# Notes on a Minibinder for Citrate Lyase Acyl Carrier Protein

## The target and its site

The target was the acyl carrier protein of bacterial citrate lyase, a small protein that carries the enzyme's acyl group during catalysis. The chain modelled here may be one domain of it.

Target sequence: MVSKIGKASCGTMESSDAYMELEPAASGTQIELQSVVEHQFGDSIRALAAEMLAEEGVENVNLRIVDRGALECTLRARLETLIARAREAGGANA

The binder was a minibinder of 94 residues, built largely from helices.

Starting binder sequence: MSEEEREILDEMIEVKGKPPPENFEEKIEESIKLYRELGYDDQGEELERHIGKITPAEFARFSFFLVYDISESDEKSYKILLEKLKELLEVLKQ

The predicted pose of the binder on its target:
Amino acid sequence: MVSKIGKASCGTMESSDAYMELEPAASGTQIELQSVVEHQFGDSIRALAAEMLAEEGVENVNLRIVDRGALECTLRARLETLIARAREAGGANA
Amino acid sequence: MSEEEREILDEMIEVKGKPPPENFEEKIEESIKLYRELGYDDQGEELERHIGKITPAEFARFSFFLVYDISESDEKSYKILLEKLKELLEVLKQ
Repeated sequence: MVSKIGKASCGTMESSDAYMELEPAASGTQIELQSVVEHQFGDSIRALAAEMLAEEGVENVNLRIVDRGALECTLRARLETLIARAREAGGANA
Repeated sequence: MSEEEREILDEMIEVKGKPPPENFEEKIEESIKLYRELGYDDQGEELERHIGKITPAEFARFSFFLVYDISESDEKSYKILLEKLKELLEVLKQ
């Protein structure tokens, strides 16, 4: 297992933020989004998340996002931190 | 979610892909000032930090979430911000 991912979280449930959880999955990647604007903006939020996971080489994970109105740059920053935390949790000395 | 809020969500679809209007930064500054006057300094600060880097759709979405989040806890601010959001959407759609 070249890239290990542990369970991690980032962000808050506060207004203008997004709360995120990442954990390993048996196969494939699932992105679960909870947002009151999912119908209007959900495809773009999911695309952003998928792009970030691909850029970081993260595969086979369950990602959960609870969006409270985060700006796109905030979403990107939270995802970067989340992935870093997940790698740390999965044993960075591997 | 109120019927009025649902109508606003539908209008936000029309903002997607629109270029910033000439007075876009003025509109963001108006919201920053209003947020601070109403006690939502954190949201005002977030907008101020990103004023040159957000799209009309992001601004509309951000503005909607604050209105939605306070609808049951701060009726006075909700009414003020809801009316501001309606005014904003008319500008951002064109």

All the structures and all the effects described below were computed from models and interface scores; none was measured in an experiment.

The site on the target combined several kinds of surface. Gln40 and Phe41 lay on a helix, with the loop residues Val36 and Val37 just before them. Ser15 and Ser16 offered small polar groups. Asp67 and Arg68 brought opposite charges, followed by Gly69, Ala70 and the greasy Leu71. Glu72 and Cys73 began another helix.

In the starting model, the binder's helix 1 faced Gln40 and Phe41. Its helix 3 reached toward Ser15, Leu71 and Thr74, and its helix 4 ran across the middle, touching the valines, the serines and the charged pair. In what follows, "the template" means the design to which each new mutation was applied.

## The edge at Gln40 and Phe41

Swapping in Lys16Tyr was predicted to leave the binder a weaker binder of the target. Residue 16 sat in the binder's loop after helix 1. There the lysine side chain had hydrogen bonded to the backbone of target Gln40 while its length lay against Phe41. The tyrosine kept the contact with Phe41 but lost that hydrogen bond. Binder Asp10 picked up a new one to Gln40, which apparently did not make up for the loss. The template stayed unchanged.

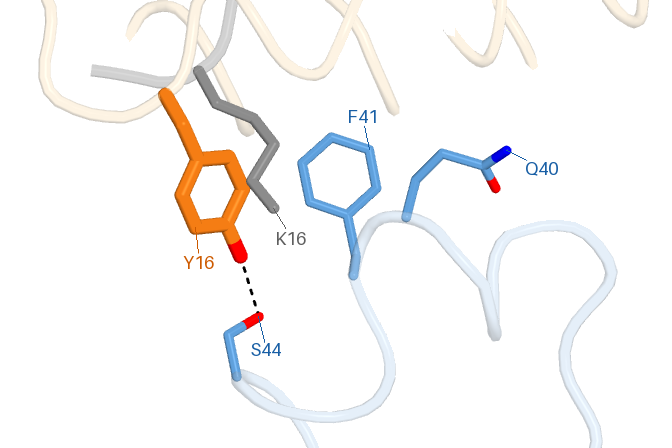
Close-up of Lys16Tyr, with the old side chain in gray, the new one in orange and target residues Gln40, Phe41 and Ser44 in blue. Dashes in these pictures mark polar contacts in a single prediction; the description keeps to bonds found in a majority of the models.

Looking at Ala57Ile, the computed verdict on binding was unfavorable. Ala57, on helix 4, had only grazed target Phe41. The isoleucine made fuller contact with that ring, but Lys16 lost both its hydrogen bond to the Gln40 backbone and its own contact with Phe41. A likely reading is that the added bulk cost more nearby than it earned. Ala57 was kept.

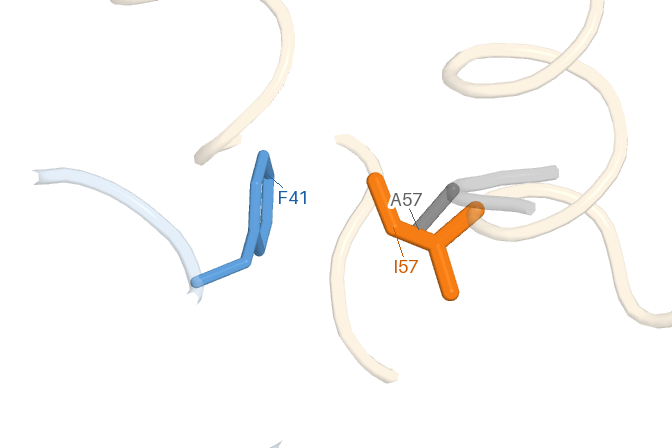
Close-up of Ala57Ile, with target residue Phe41.

What happened to predicted binding with Arg61Leu was that it went down, and by a large margin. In the template, Arg61 on helix 4 had lain against target Val37 and Phe41. The model of the variant did not settle on a reliable placement, so its new contacts could not be read. Leucine is greasy enough for those two neighbors but carries no charge, and the missing positive charge may have been the problem. Arg61 remained in the template.

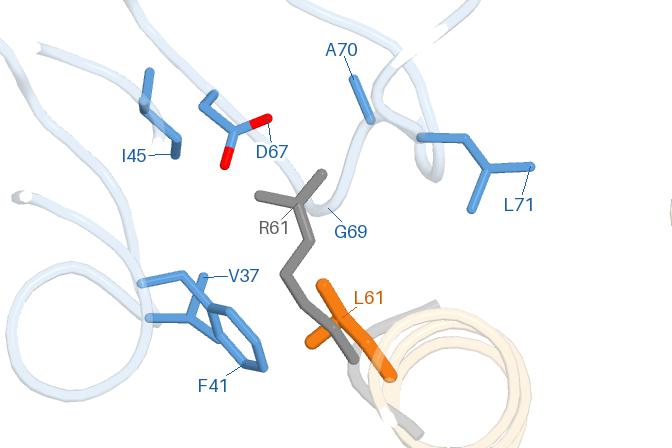
Close-up of Arg61Leu, with target residues Val37, Phe41, Ile45, Asp67, Gly69, Ala70 and Leu71.

Adding Met12Ile + Glu46Asp + Ile54Val to the binder was expected to make binding much weaker. These were modest changes at three separate places. Met12 on helix 1 had touched target Phe41, Glu46 on helix 3 had hydrogen bonded to Thr74, and Ile54 in a loop had rested on Leu71. Again the modelled placement was unreliable. The old contacts do not explain so large a drop, and the three mutations cannot be told apart. None was carried forward.

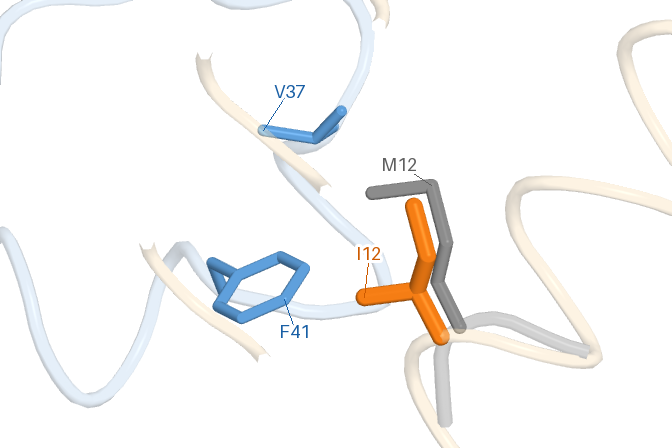
Close-up of Met12Ile, the variant laid onto the earlier design's pose, with target residues Val37 and Phe41.

## Helix 4 beside the serines and the charged loop

Swapping in Leu66Tyr was predicted to leave the binder a weaker binder of the target. Leu66, on helix 4, had made no lasting contact with the target. The tyrosine did reach target Ser15 and lay against it, so here a new contact came with a worse prediction. Serine is small and polar, and probably offers little for a large aromatic ring to gain from. The template kept Leu66.

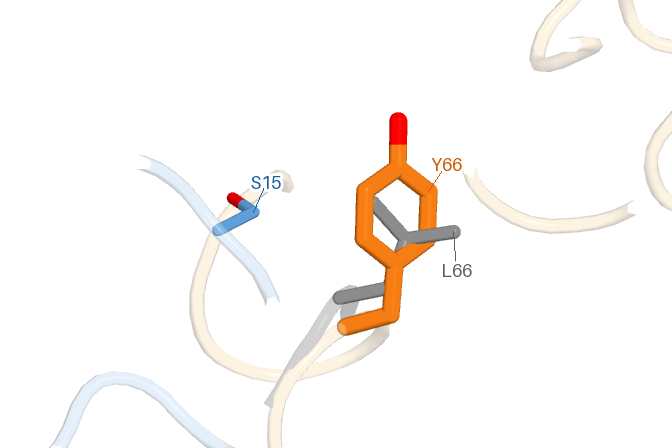
Close-up of Leu66Tyr, with target residue Ser15.

Looking at Phe65Ser, the computed verdict on binding was favorable. Phe65, also on helix 4, had spread over target Val36, Val37, Asp67, Arg68 and Gly69. The serine kept only light touches with Val36, Arg68 and Gly69. Fewer contacts thus went with a better prediction, perhaps because a large greasy ring was poorly matched to the charged Asp67 and Arg68. Phe65Ser was carried forward into the template.

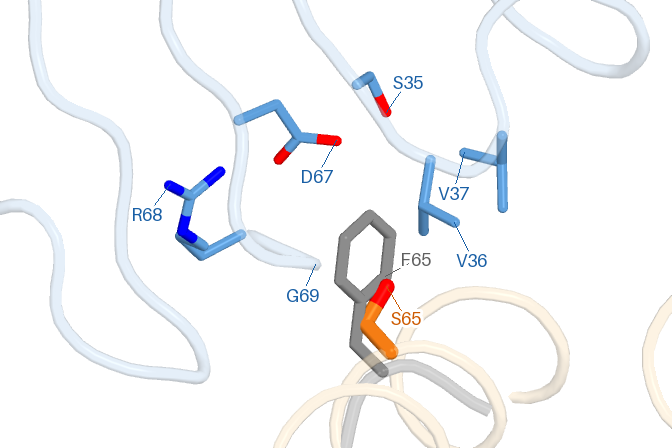
Close-up of Phe65Ser, with target residues Ser35, Val36, Val37, Asp67, Arg68 and Gly69.

What happened to predicted binding with Arg61Met was that it went down, again by a large margin. This returned to the helix 4 arginine that faced target Val37 and Phe41. Methionine is long and flexible, closer to arginine in reach than leucine is, yet the model still found no dependable placement. Since both replacements were uncharged, the result fits the idea that the charge mattered. The template did not change.

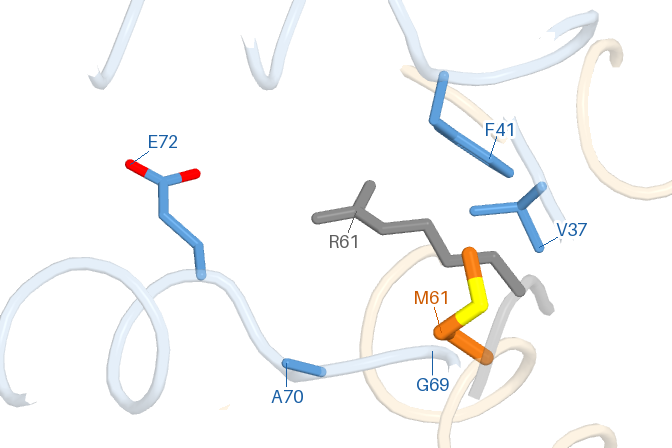
Close-up of Arg61Met, with target residues Val37, Phe41, Gly69, Ala70 and Glu72.

Adding Ile13Gln + Glu46Tyr + Ser65Gln to the binder was expected to make binding much weaker. Gln13 on helix 1 still touched target Gln40. Tyr46 on helix 3 kept the hydrogen bond to Thr74 and gained contact with Ser16 and Leu71, while Gln65 lay against Arg68 and Gly69. Binder Glu58 also gained contact with Leu71. Elsewhere, however, Phe62 lost Leu71, Phe64 lost Val37, and Asp69 lost its hydrogen bond to Ser15. The local gains may have come at the expense of helix 4, but no single mutation can be blamed. All three were dropped.

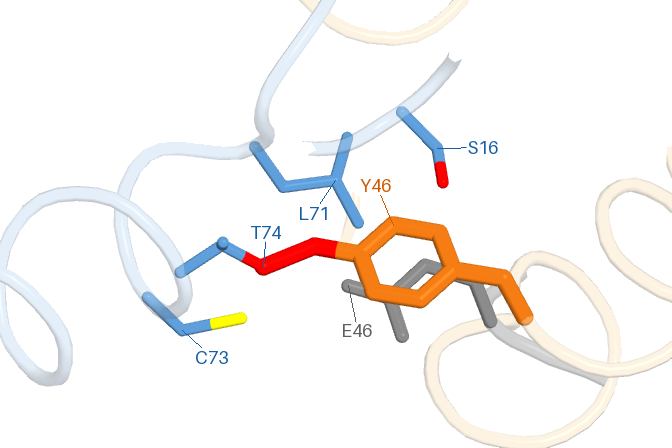
Close-up of Glu46Tyr, with target residues Ser16, Leu71, Cys73 and Thr74.

Swapping in Asp69Glu was predicted to leave the binder a weaker binder of the target. Asp69, near the end of helix 4, had hydrogen bonded to target Ser15. The glutamate kept that bond, lay against Ser15 as well and formed a salt bridge with Arg68. On contacts alone this looked like an improvement, so they do not explain the result. The charge was the same, so the extra length may have been what fitted poorly. Asp69 was retained.

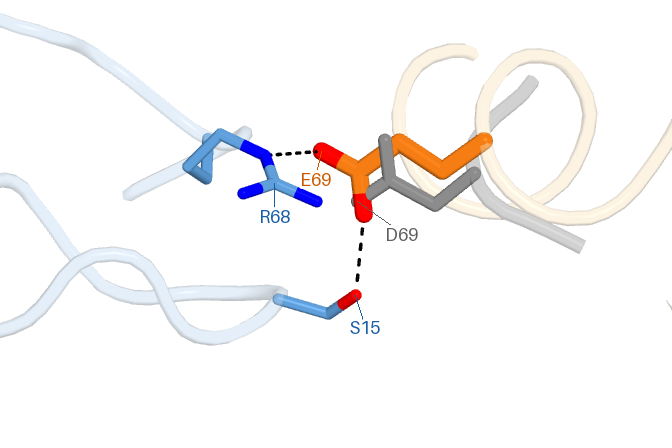
Close-up of Asp69Glu, with target residues Ser15 and Arg68.

## Helix 3 and the Leu71 corner

Looking at His50Asn, the computed verdict on binding was favorable. His50, on helix 3, had touched target Leu71 and Cys73. The smaller asparagine kept Leu71 and gave up Cys73, while binder Gln43, on the same helix, gained a hydrogen bond to Ser16. That new bond may account for part of the improvement, though the contacts do not settle it. His50Asn joined Phe65Ser in the template.

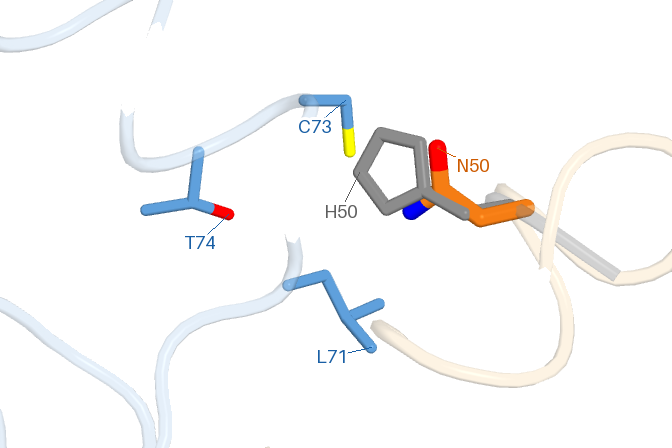
Close-up of His50Asn, with target residues Leu71, Cys73 and Thr74.

What happened to predicted binding with Ala57Glu + Arg61Glu + Phe62Ala was that it went down sharply. All three lay on helix 4. Ala57 had brushed target Phe41, Arg61 had covered Val37 and Phe41, and Phe62 had filled the space against Ser16 and Leu71. The variant had no trustworthy placement. Reversing the charge at 61 and removing the ring at 62 would both plausibly hurt, but this variant cannot separate them. The template was left as it was.

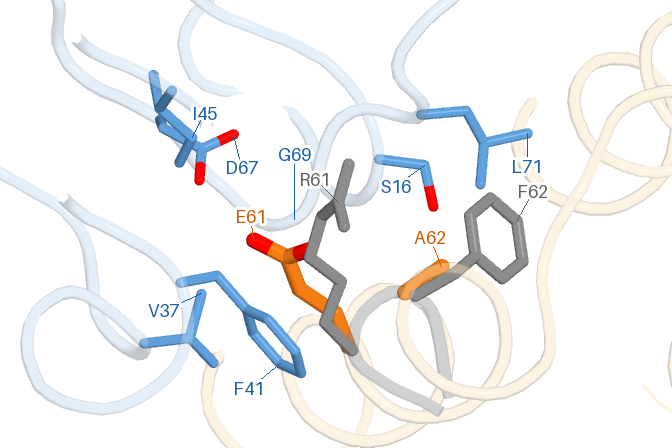
Close-up of Arg61Glu and Phe62Ala, with target residues Ser16, Val37, Phe41, Ile45, Asp67, Gly69 and Leu71.

Adding Gln43Asn + Ala57Tyr + Asp69Trp to the binder was expected to make binding much weaker. Gln43 had hydrogen bonded to target Ser16 and rested on it, Ala57 had grazed Phe41, and Asp69 had held Ser15 by a hydrogen bond and Arg68 by a salt bridge. The model lost its reliable placement. Tryptophan has no negative charge to offer Arg68, which may have contributed, but the shares of the three remain unknown. None was adopted.

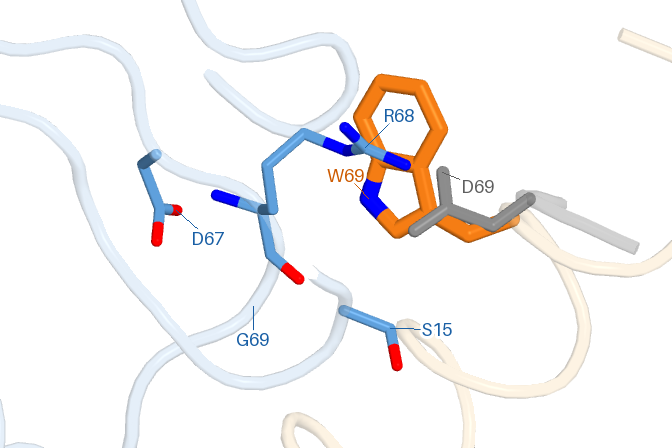
Close-up of Asp69Trp, with target residues Ser15, Asp67, Arg68 and Gly69.

## The middle of helix 4

Swapping in Arg61Ile was predicted to leave the binder a much weaker binder of the target. This variant was more informative than the earlier ones at 61, because its contacts could be read. The isoleucine still touched target Val37 and Phe41, just as the arginine had. Binder Gln43 lost its hydrogen bond to Ser16, and Phe64 lost Val37. Greasy contact alone was evidently not enough here, which again points to the missing charge. Arg61 stayed.

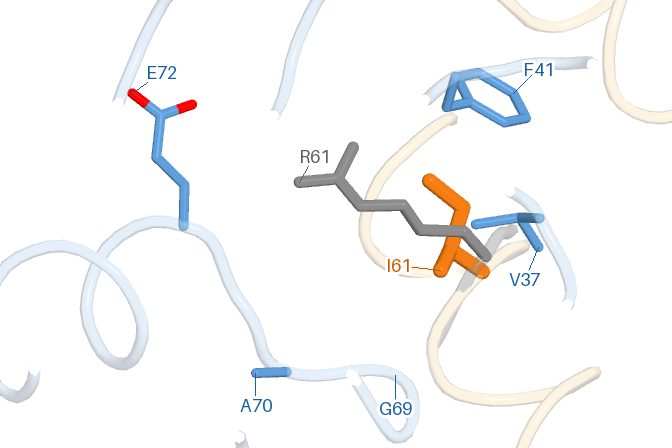
Close-up of Arg61Ile, with target residues Val37, Phe41, Gly69, Ala70 and Glu72.

Looking at Leu9Phe + Phe62Leu + Asp69Asn, the computed verdict on binding was strongly unfavorable. Leu9 on helix 1 had touched target Gln40, Phe62 had sat against Ser16 and Leu71, and Asp69 had bonded to Ser15 and Arg68. No reliable placement emerged. Asparagine resembles aspartate in size but lacks the charge for a salt bridge with Arg68, so that loss is one possible cause among three. The template was unchanged.

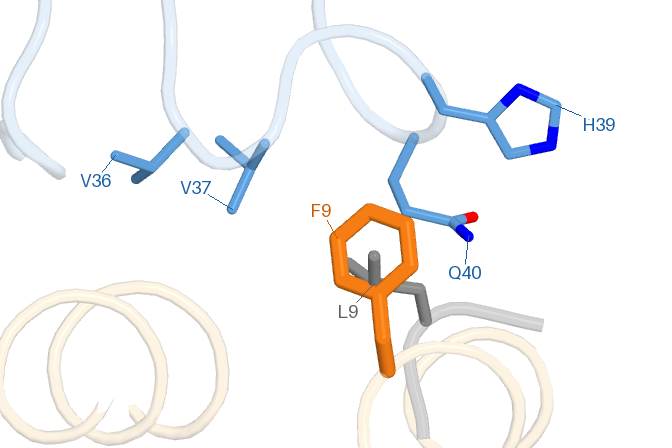
Close-up of Leu9Phe, with target residues Val36, Val37, His39 and Gln40.

What happened to predicted binding with Phe62Met was that it went down by a large margin. Here Phe62 was tested alone. The methionine still touched both target Ser16 and Leu71, and binder Gln43 exchanged its hydrogen bond to Ser16 for one to the backbone of Ser15. With the main contacts intact, the loss of the flat aromatic ring is the likeliest reason. Phe62 was kept.

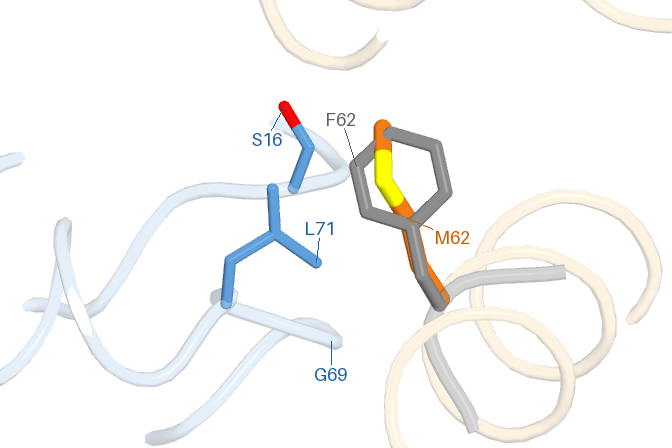
Close-up of Phe62Met, with target residues Ser16, Gly69 and Leu71.

Adding Phe62Ser to the binder was expected to make binding much weaker. The serine only skimmed target Gly69 and Leu71. Gln43 lost its hydrogen bond to Ser16, though it now rested on Ser15, and Glu46 lost its contact with Leu71. A small polar side chain probably could not fill the space the ring had occupied beside greasy Leu71. The template again kept Phe62.

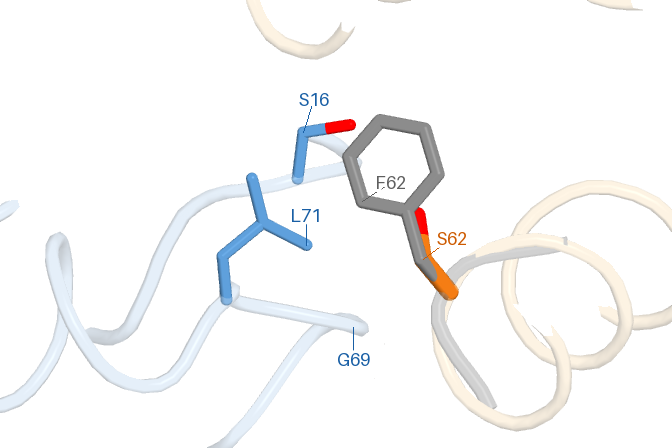
Close-up of Phe62Ser, with target residues Ser16, Gly69 and Leu71.

## Around Leu71, Glu72 and Cys73

Swapping in Ile13Val + Glu46Met + Glu58Asp was predicted to leave the binder a stronger binder of the target. Val13 on helix 1 still touched target Gln40. Met46 on helix 3 gave up the glutamate's hydrogen bond to Thr74 and its contact with Leu71, and lay against Ser16 instead. On helix 4, Asp58 kept the hydrogen bond to the backbone of Glu72, stayed against that residue and gained Leu71. The glutamate's like charge had sat close to that of Glu72, and easing this repulsion may have helped. The gain belongs to the three together, and all were carried forward.

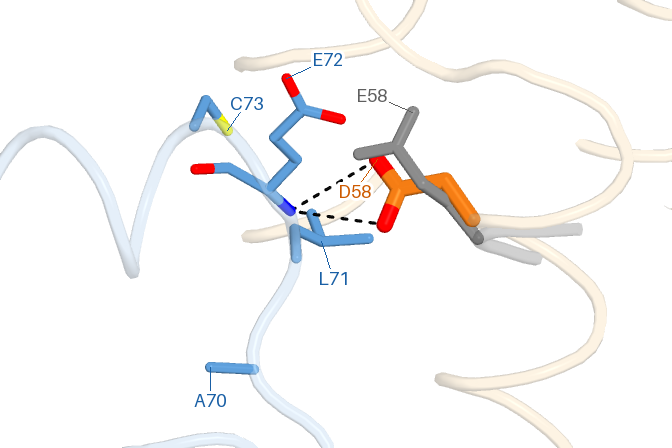
Close-up of Glu58Asp, with target residues Ala70, Leu71, Glu72 and Cys73.

Looking at Lys53Met, the computed verdict on binding was neutral. Residue 53, at the end of helix 3, had made only slight contact with target Cys73, and the methionine did the same. With so little touching the target, there was probably little to win or lose. The template kept Lys53.

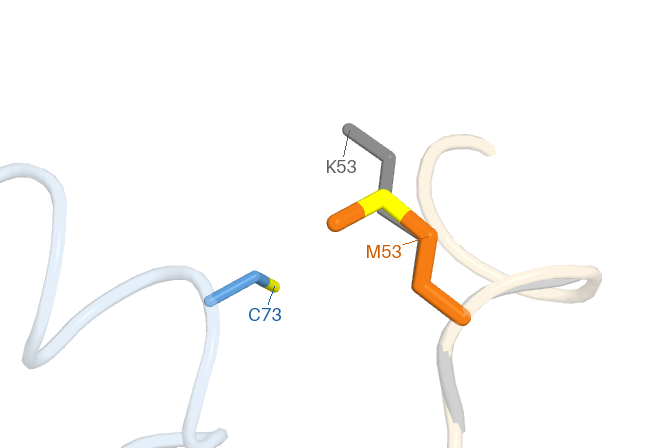
Close-up of Lys53Met, with target residue Cys73.

## The final design

The overall best was therefore the template carrying Phe65Ser, His50Asn, Ile13Val, Glu46Met and Glu58Asp. It was predicted to bind far better than the starting design, with a confidently modelled interface. In that model, Arg61 also formed a salt bridge with target Asp67 and hydrogen bonded to the backbone of Ala70.

Final binder sequence: MSEEEREILDEMVEVKGKPPPENFEEKIEESIKLYRELGYDDQGEMLERNIGKITPADFARFSFSLVYDISESDEKSYKILLEKLKELLEVLKQ

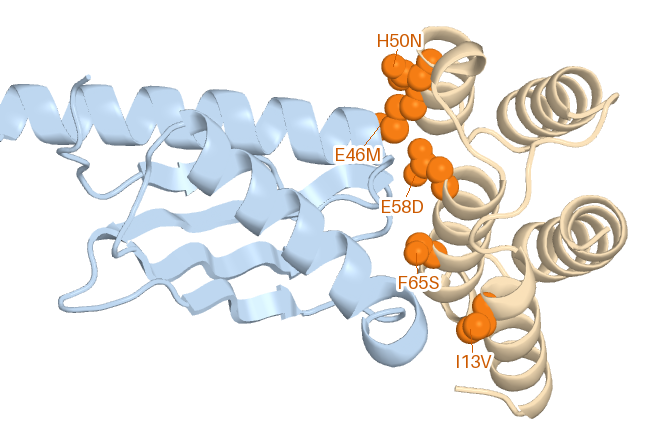
The whole final complex, with the target in pale blue, the binder in pale orange and the side chains that differ from the start shown as orange spheres.

## What this target wants from a binder

The predictions favored a binder whose helix 4 carried the center of the interface. Position 61 called for arginine: leucine, methionine and isoleucine each brought a large predicted loss, even when contact with target Val37 and Phe41 survived. The final model's salt bridge with Asp67 fits a need for positive charge there. Position 62 called for phenylalanine beside Ser16 and Leu71, since neither methionine nor serine could stand in for it.

At position 69, near Ser15 and Arg68, aspartate was favored. Glutamate was predicted to be worse despite having the same charge, while tryptophan and asparagine appeared only in failing combinations, so their own effects remain uncertain. At the Gln40 edge, Lys16 was better than tyrosine, and small Ala57 better than isoleucine, which disturbed that lysine.

Position 65, beside Asp67 and Arg68, favored small, polar serine over phenylalanine, and position 50 favored asparagine over histidine. Valine at 13, methionine at 46 and aspartate at 58 were favored as a set, without evidence for each alone. Position 53 tolerated either lysine or methionine.

What the predictions advised against was adding bulk merely to gain contact. Ala57Ile, Leu66Tyr and Asp69Glu all touched more of the target and were all predicted to bind less well, whereas Phe65Ser touched less and was predicted to bind better. On this surface, matching charge, size and aromatic character to the neighboring target residues appeared to count for more than the amount of contact.